# Side-chain swaps in a nanobody against urease

The target is a Pseudomonadota protein annotated as urease, possibly a single domain of it.

Target sequence: MLELRPTCEQCNKALPPASTEAMICSFECTYCRDCVERLQNVCPNCGGGFTPRPVRPAHAWRPGVSLEGHPATGKVTYNPVDLVAHARFVALLDGRPPEQR

Starting nanobody: EVQLVESGGGLVQAGGSLRLSCAASGFTVSDNNMGWYRQAPGKQRVVVASIYFGIEYIYPDSVKGRFTISRDNAKNTVYLQMNSLKPEDTAVYYCAKRRGLTYNADHWGQGTQVTVSS

Computed backbone of the complex, before any changes:
Amino acid sequence: MLELRPTCEQCNKALPPASTEAMICSFECTYCRDCVERLQNVCPNCGGGFTPRPVRPAHAWRPGVSLEGHPATGKVTYNPVDLVAHARFVALLDGRPPEQR
Amino acid sequence: EVQLVESGGGLVQAGGSLRLSCAASGFTVSDNNMGWYRQAPGKQRVVVASIYFGIEYIYPDSVKGRFTISRDNAKNTVYLQMNSLKPEDTAVYYCAKRRGLTYNADHWGQGTQVTVSS
């Protein structure tokens, strides 16, 4: 099940479940849109691209399938990116889009 | 079981040299982002050097030209060569298996004390 993380891993910006600023990689590392732009759409952990995080409904349109039934995690992950090392890694990707990495 | 064992620390006079070693087991150093960090008394642990994809970096401007990171893949070992040591280099030095391209680490060694006397 998709884990809704409370903050951007790079800058600690709040990313509550309803936020439209949250971006995730395929392993669910979570960053705000501004940090994804600084990372040039390259995840510092897996090297893959990011996509907008889906919003989980607050209301249970189906029984038990909501934020109330499946709350977001409160666990803060703060993994500030080594931007120098990351930029060198981005250069090694030689402009490849995520699907060709 | 992942293990990182540092060695080579000690007391040295200013201007001297030390070579730190980090013997790794339970994973392959050449496949991973490996780093050396240091923690001076009363300060935060900070990155000193890293090696990943054959790319080496030395982080503090104050140690550039004096410190070199390297690895021996056959021995699964990472090294930190520290030359022209200064009293401000005094710290506990830690080897780390870094988490991707972040400053955080998945695993730390126990640390080795480096003390530089004036």

The target site combines loop residues (Pro44, Asn45 and Tyr78 through Asp82) with a helical surface (Val84, Ala85, His86, Arg88, Phe89 and Leu92). All structures and outcomes here are computed, not measured in an assay.

Each mutant is made from the running best, initially the starting nanobody, whose binding loops are CDR1, CDR2 and CDR3. Numbering is sequential along each chain.

## Asparagine 33 to methionine

Problem: If we introduce this CDR1 swap, does binding go down?

Solution: No, predicted binding goes up. Asn33 has no steady contact, whereas Met33 rests against target Ala85, whose methyl group plausibly suits a longer, nonpolar neighbour. Binder Tyr57 also gains contact with Ala85, while binder Arg99 loses its hydrogen bond to target Asn79. Met33 is carried forward.

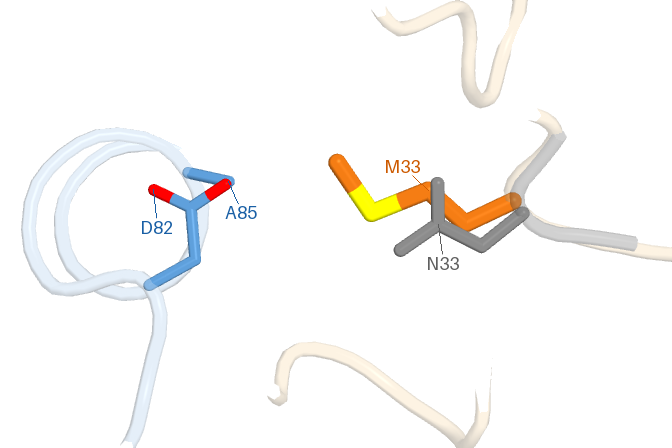
Asparagine 33 to methionine near target Asp82 and Ala85, with the old side chain gray, the new one orange and target residues blue. Each close-up shows one of several predicted models, with close polar atoms joined by dashes; the text follows the consensus of the predictions, so the two can differ.

## Tyrosine 59 to leucine

Problem: Should we expect this CDR2 swap to improve the binder?

Solution: No, expect a steep decline. Tyr59 lies against target Asp82 and hydrogen-bonds to it. Leucine cannot supply that bond, which may explain why the mutant has no reliable placement.

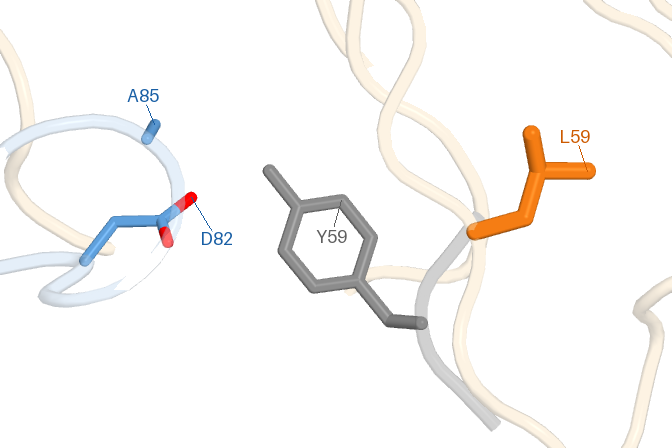
Tyrosine 59 to leucine, overlaid on the earlier pose, near target Asp82 and Ala85.

## Valine 29 to phenylalanine, methionine 33 to leucine

Problem: Would this mutant bind more weakly than the running best, or more strongly?

Solution: Much more weakly, the prediction says. Val29 has no steady target contact, Met33 touches target Ala85, and the mutant's position is uncertain. Added bulk or branching might disturb CDR1, but this pair cannot separate the causes.

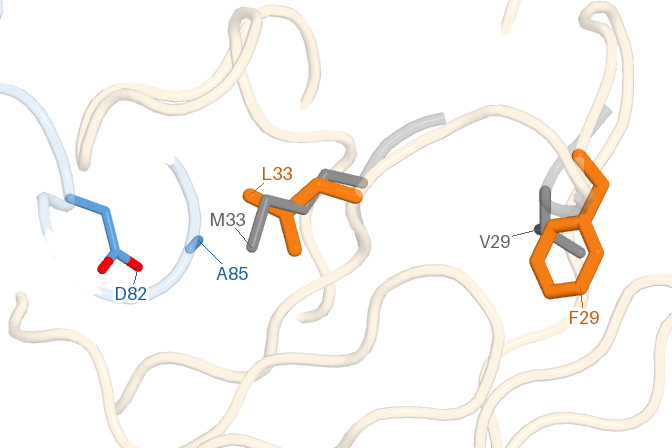
Valine 29 to phenylalanine and methionine 33 to leucine, with target Asp82 and Ala85.

## Tyrosine 57 to valine, threonine 102 to tyrosine

Problem: Is this pair enhancing, neutral or detrimental for affinity?

Solution: Strongly detrimental, as modelled. Val57 keeps target Ala85 but trades Arg88 for Val84. Tyr102 keeps threonine's contacts with target Pro44 and Asn79, adding Asn45 and Val81. Binder Ile55 and Glu56 gain helix contacts, but Met33 leaves Ala85, and binder Asn104 loses its hydrogen bonds to target Tyr78 and Asn79. The losses apparently outweigh the new packing.

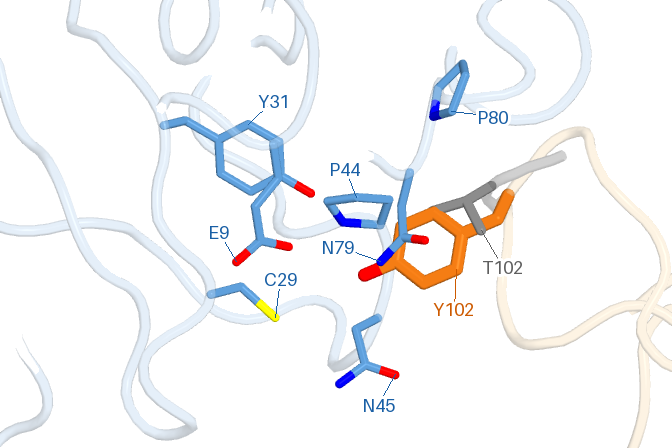
Threonine 102 to tyrosine among target residues including Pro44, Asn45 and Asn79.

## Methionine 33 to phenylalanine, leucine 101 to isoleucine

Problem: How does this mutant compare with the running best?

Solution: It is predicted to fall far short. Leu101 in CDR3 nestles among target Pro44, Ala85, His86 and Phe89, with backbone hydrogen bonds to Pro44 and Asp82. Met33 also meets Ala85. The mutant cannot be placed confidently, and since both swaps stay nonpolar, shape is the likely problem.

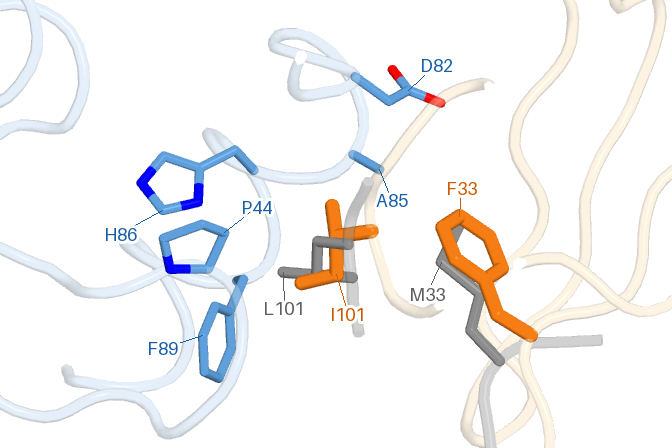
Methionine 33 to phenylalanine and leucine 101 to isoleucine near target Pro44, Ala85, His86 and Phe89.

## Arginine 99 to aspartate, tyrosine 103 to arginine

Problem: Are these CDR3 swaps worth making?

Solution: Probably not; binding is predicted to fall sharply. Arg99 only grazes the target, but Tyr103 lies along target Pro80, Val81 and Asp82, bonding backbone to backbone with Pro80. No dependable pose emerges, perhaps because of the lost ring or the rearranged charges.

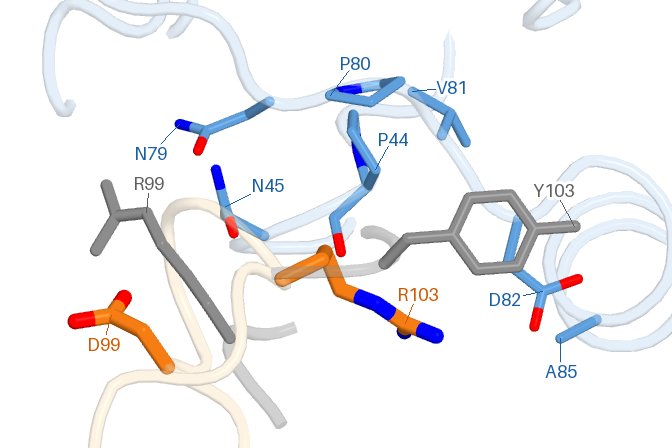
Arginine 99 to aspartate and tyrosine 103 to arginine, overlaid on the earlier pose, near target Asn79 through Asp82.

## Arginine 99 to glycine, threonine 102 to tyrosine

Problem: If we introduce these swaps, does binding go down?

Solution: Yes, predicted binding drops steeply. The nanobody sits differently, with Gly99 just brushing target Gln40, and Tyr102 brushing Asn41 in place of threonine's packing on Pro44 and Asn79. Both mutants carrying Tyr102 fare badly, suggesting its bulk is unwelcome, though neither isolates it.

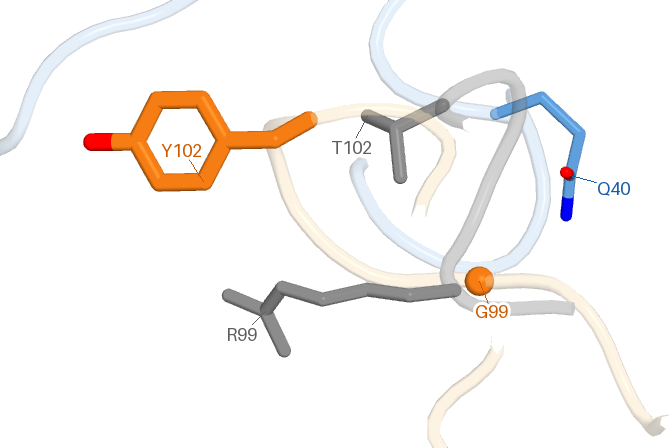
Arginine 99 to glycine and threonine 102 to tyrosine, with target Gln40 and the old binder overlaid on the new pose.

## Tyrosine 57 to phenylalanine

Problem: Should we expect this swap to improve the binder?

Solution: No, expect no meaningful change. Phe57 keeps tyrosine's contacts with target Ala85 and Arg88 and adds Val84, so the hydroxyl seems dispensable against this stretch of helix. The running best retains Tyr57.

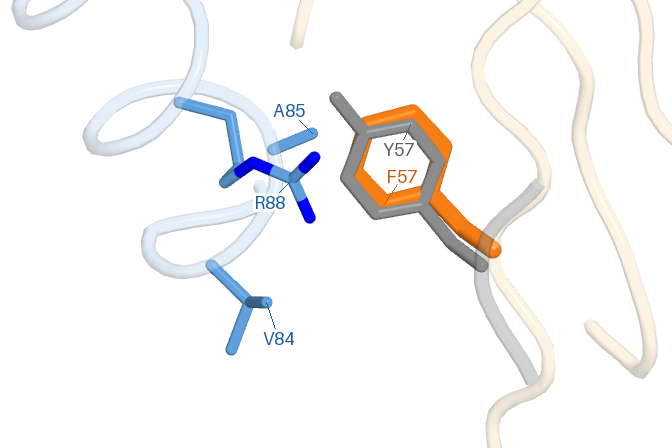
Tyrosine 57 to phenylalanine near target Val84, Ala85 and Arg88.

## Arginine 98 to lysine

Problem: Would this CDR3 mutant bind more weakly or more strongly?

Solution: Far more weakly, by prediction. Arg98 forms a salt bridge with target Asp82. Lysine keeps the charge, yet the mutant finds no convincing placement, suggesting that Asp82 needs arginine's reach or its flat, hydrogen-bonding guanidinium group.

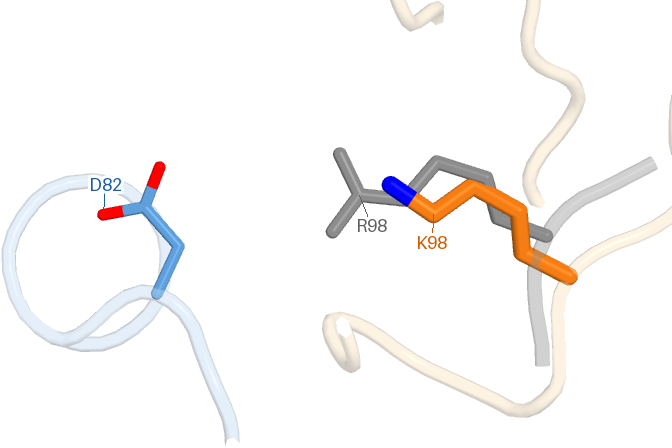
Arginine 98 to lysine near target Asp82.

## Leucine 101 to isoleucine

Problem: Is this swap alone enhancing, neutral or detrimental?

Solution: Severely detrimental to predicted affinity. Leucine's fit between target Pro44 and the helix gives way to an uncertain pose. Isoleucine branches closer to the backbone and may crowd the hydrogen bonds there. This swap could by itself account for the earlier decline alongside Phe33.

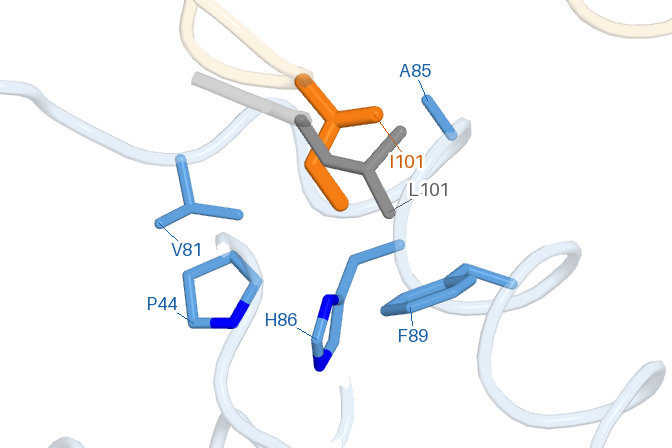
Leucine 101 to isoleucine near target Pro44, Ala85, His86 and Phe89.

## Tyrosine 59 to histidine, leucine 101 to tyrosine

Problem: How does this mutant measure up to the running best?

Solution: It probably underperforms by a wide margin. Tyr101 preserves leucine's contacts, but the shorter His59 scarcely reaches target Asp82 and loses the hydrogen bond. Binder Met33, Phe53 and Ile55 also lose packing against the helix. Given the Leu59 result, His59 is a reasonable suspect, although Tyr101's bulk may contribute.

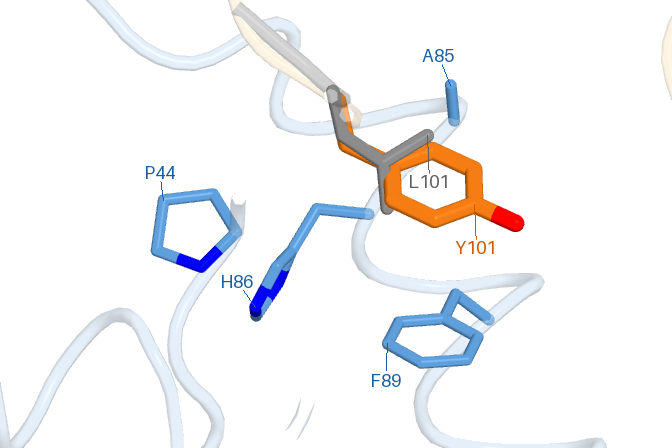
Leucine 101 to tyrosine near target Pro44, Ala85, His86 and Phe89.

## Methionine 33 to leucine

Problem: Is this swap worth making alone?

Solution: Probably not; binding is predicted to fall. Leu33 loses the contact with target Ala85, presumably lacking methionine's flexible reach. The decline is milder than when Phe29 accompanies it, implying that Phe29 adds harm in that pair.

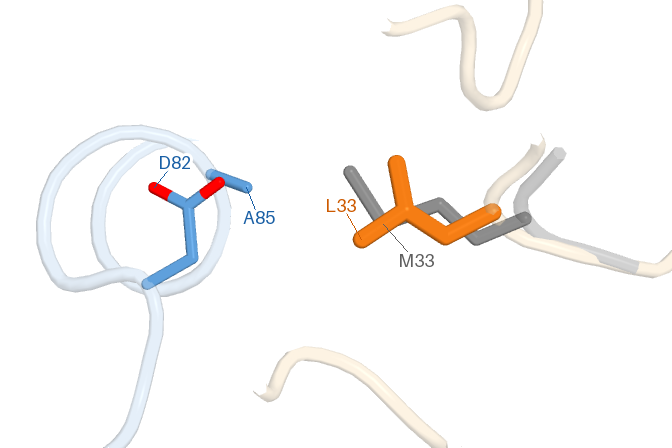
Methionine 33 to leucine near target Asp82 and Ala85.

## Tyrosine 59 to glycine

Problem: If we introduce this swap, does binding go down?

Solution: Yes, computed binding drops sharply. Glycine removes the ring and hydroxyl that meet target Asp82, leaving no trustworthy pose. The leucine, histidine and glycine mutants all point to a need for tyrosine's long reach to that carboxylate.

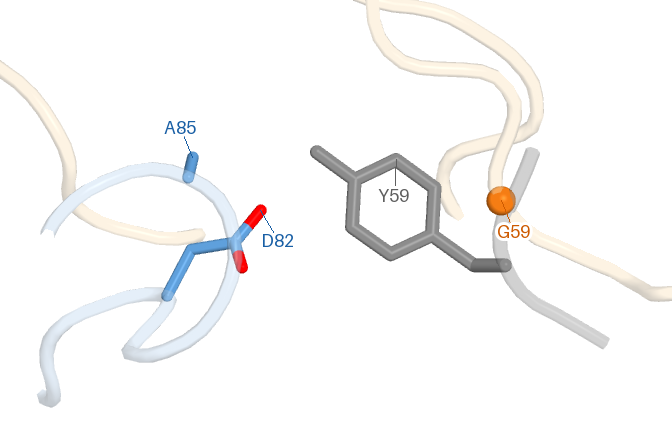
Tyrosine 59 to glycine near target Asp82 and Ala85.

## Tyrosine 52 to phenylalanine, phenylalanine 53 to leucine

Problem: Should we expect these CDR2 swaps to improve the binder?

Solution: Yes, improvement is expected. Position 52 skims target Phe89 before and after, while Leu53 exchanges phenylalanine's packing on target Leu92 for glancing contact with Phe89 and Leu92. Binder Arg99 regains its hydrogen bond to target Asn79. The local contacts do not explain the gain, and neither swap earns sole credit. Both are carried forward.

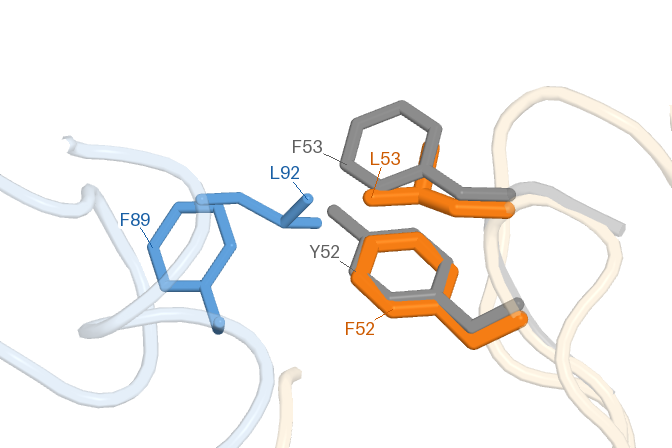
Tyrosine 52 to phenylalanine and phenylalanine 53 to leucine near target Phe89 and Leu92.

## Threonine 102 to lysine

Problem: Would this mutant bind more weakly or more strongly?

Solution: Much weaker binding is predicted. Thr102 sits against target Asn79, whereas the lysine mutant has no clear placement. Together with the Tyr102 mutants, this suggests that the target's loops prefer a compact residue here.

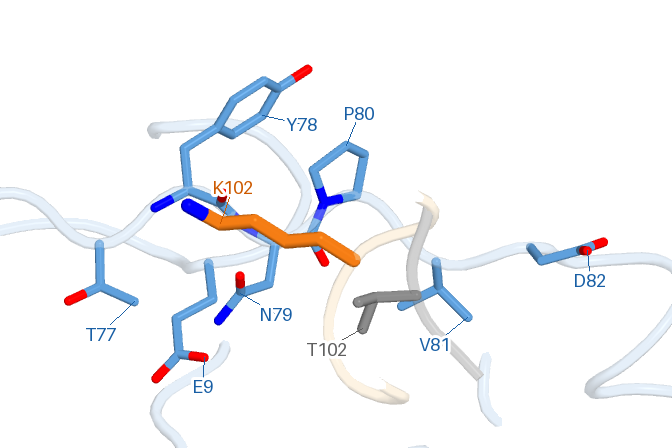
Threonine 102 to lysine, overlaid on the earlier pose, with target Glu9 and Thr77 through Asp82.

## Methionine 33 to asparagine, phenylalanine 52 to tyrosine

Problem: Is restoring these starting residues enhancing, neutral or detrimental?

Solution: Strongly detrimental, as modelled. Asn33 gives up target Ala85, and Tyr52 loses the faint touch on target Phe89. This fits the earlier benefit of Met33, though position 52's share remains unresolved.

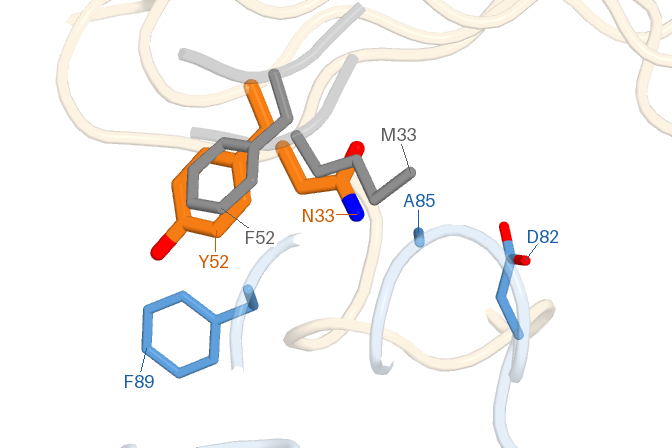
Methionine 33 to asparagine and phenylalanine 52 to tyrosine near target Asp82, Ala85 and Phe89.

## What this target wants

The overall best combines asparagine 33 to methionine, tyrosine 52 to phenylalanine and phenylalanine 53 to leucine. It is predicted to be far better than the start, with a confidently modelled interface.

Final nanobody: EVQLVESGGGLVQAGGSLRLSCAASGFTVSDNMMGWYRQAPGKQRVVVASIFLGIEYIYPDSVKGRFTISRDNAKNTVYLQMNSLKPEDTAVYYCAKRRGLTYNADHWGQGTQVTVSS

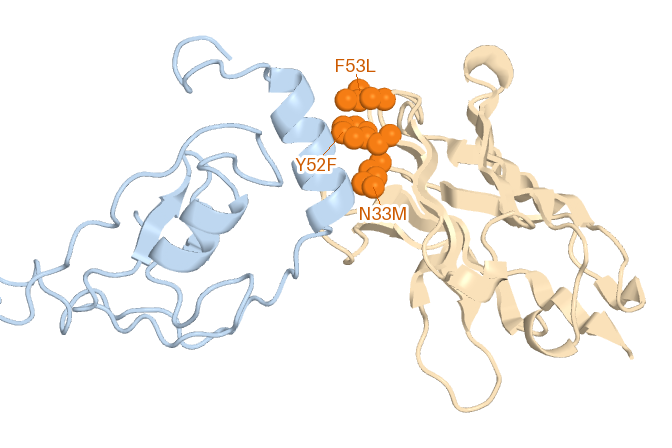
The final complex, with the target pale blue, the binder pale orange and side chains that differ from the start as orange spheres.

The predictions favor meeting target Asp82 with a salt bridge from binder Arg98 and a hydrogen bond from Tyr59. Along the target's loops, they favor binder Leu101, a compact Thr102, and hydrogen bonds from Arg99, Asn104 and the backbone of Tyr103. Against the helix, they favor a flexible, nonpolar Met33 and accept either tyrosine or phenylalanine at 57, with Ile55 on target Arg88 and the Phe52 and Leu53 pair at the edge.

They argue against shortening binder position 59, enlarging 102, or assuming that similar residues are interchangeable: lysine at 98, isoleucine at 101 and leucine at 33 each lower predicted binding.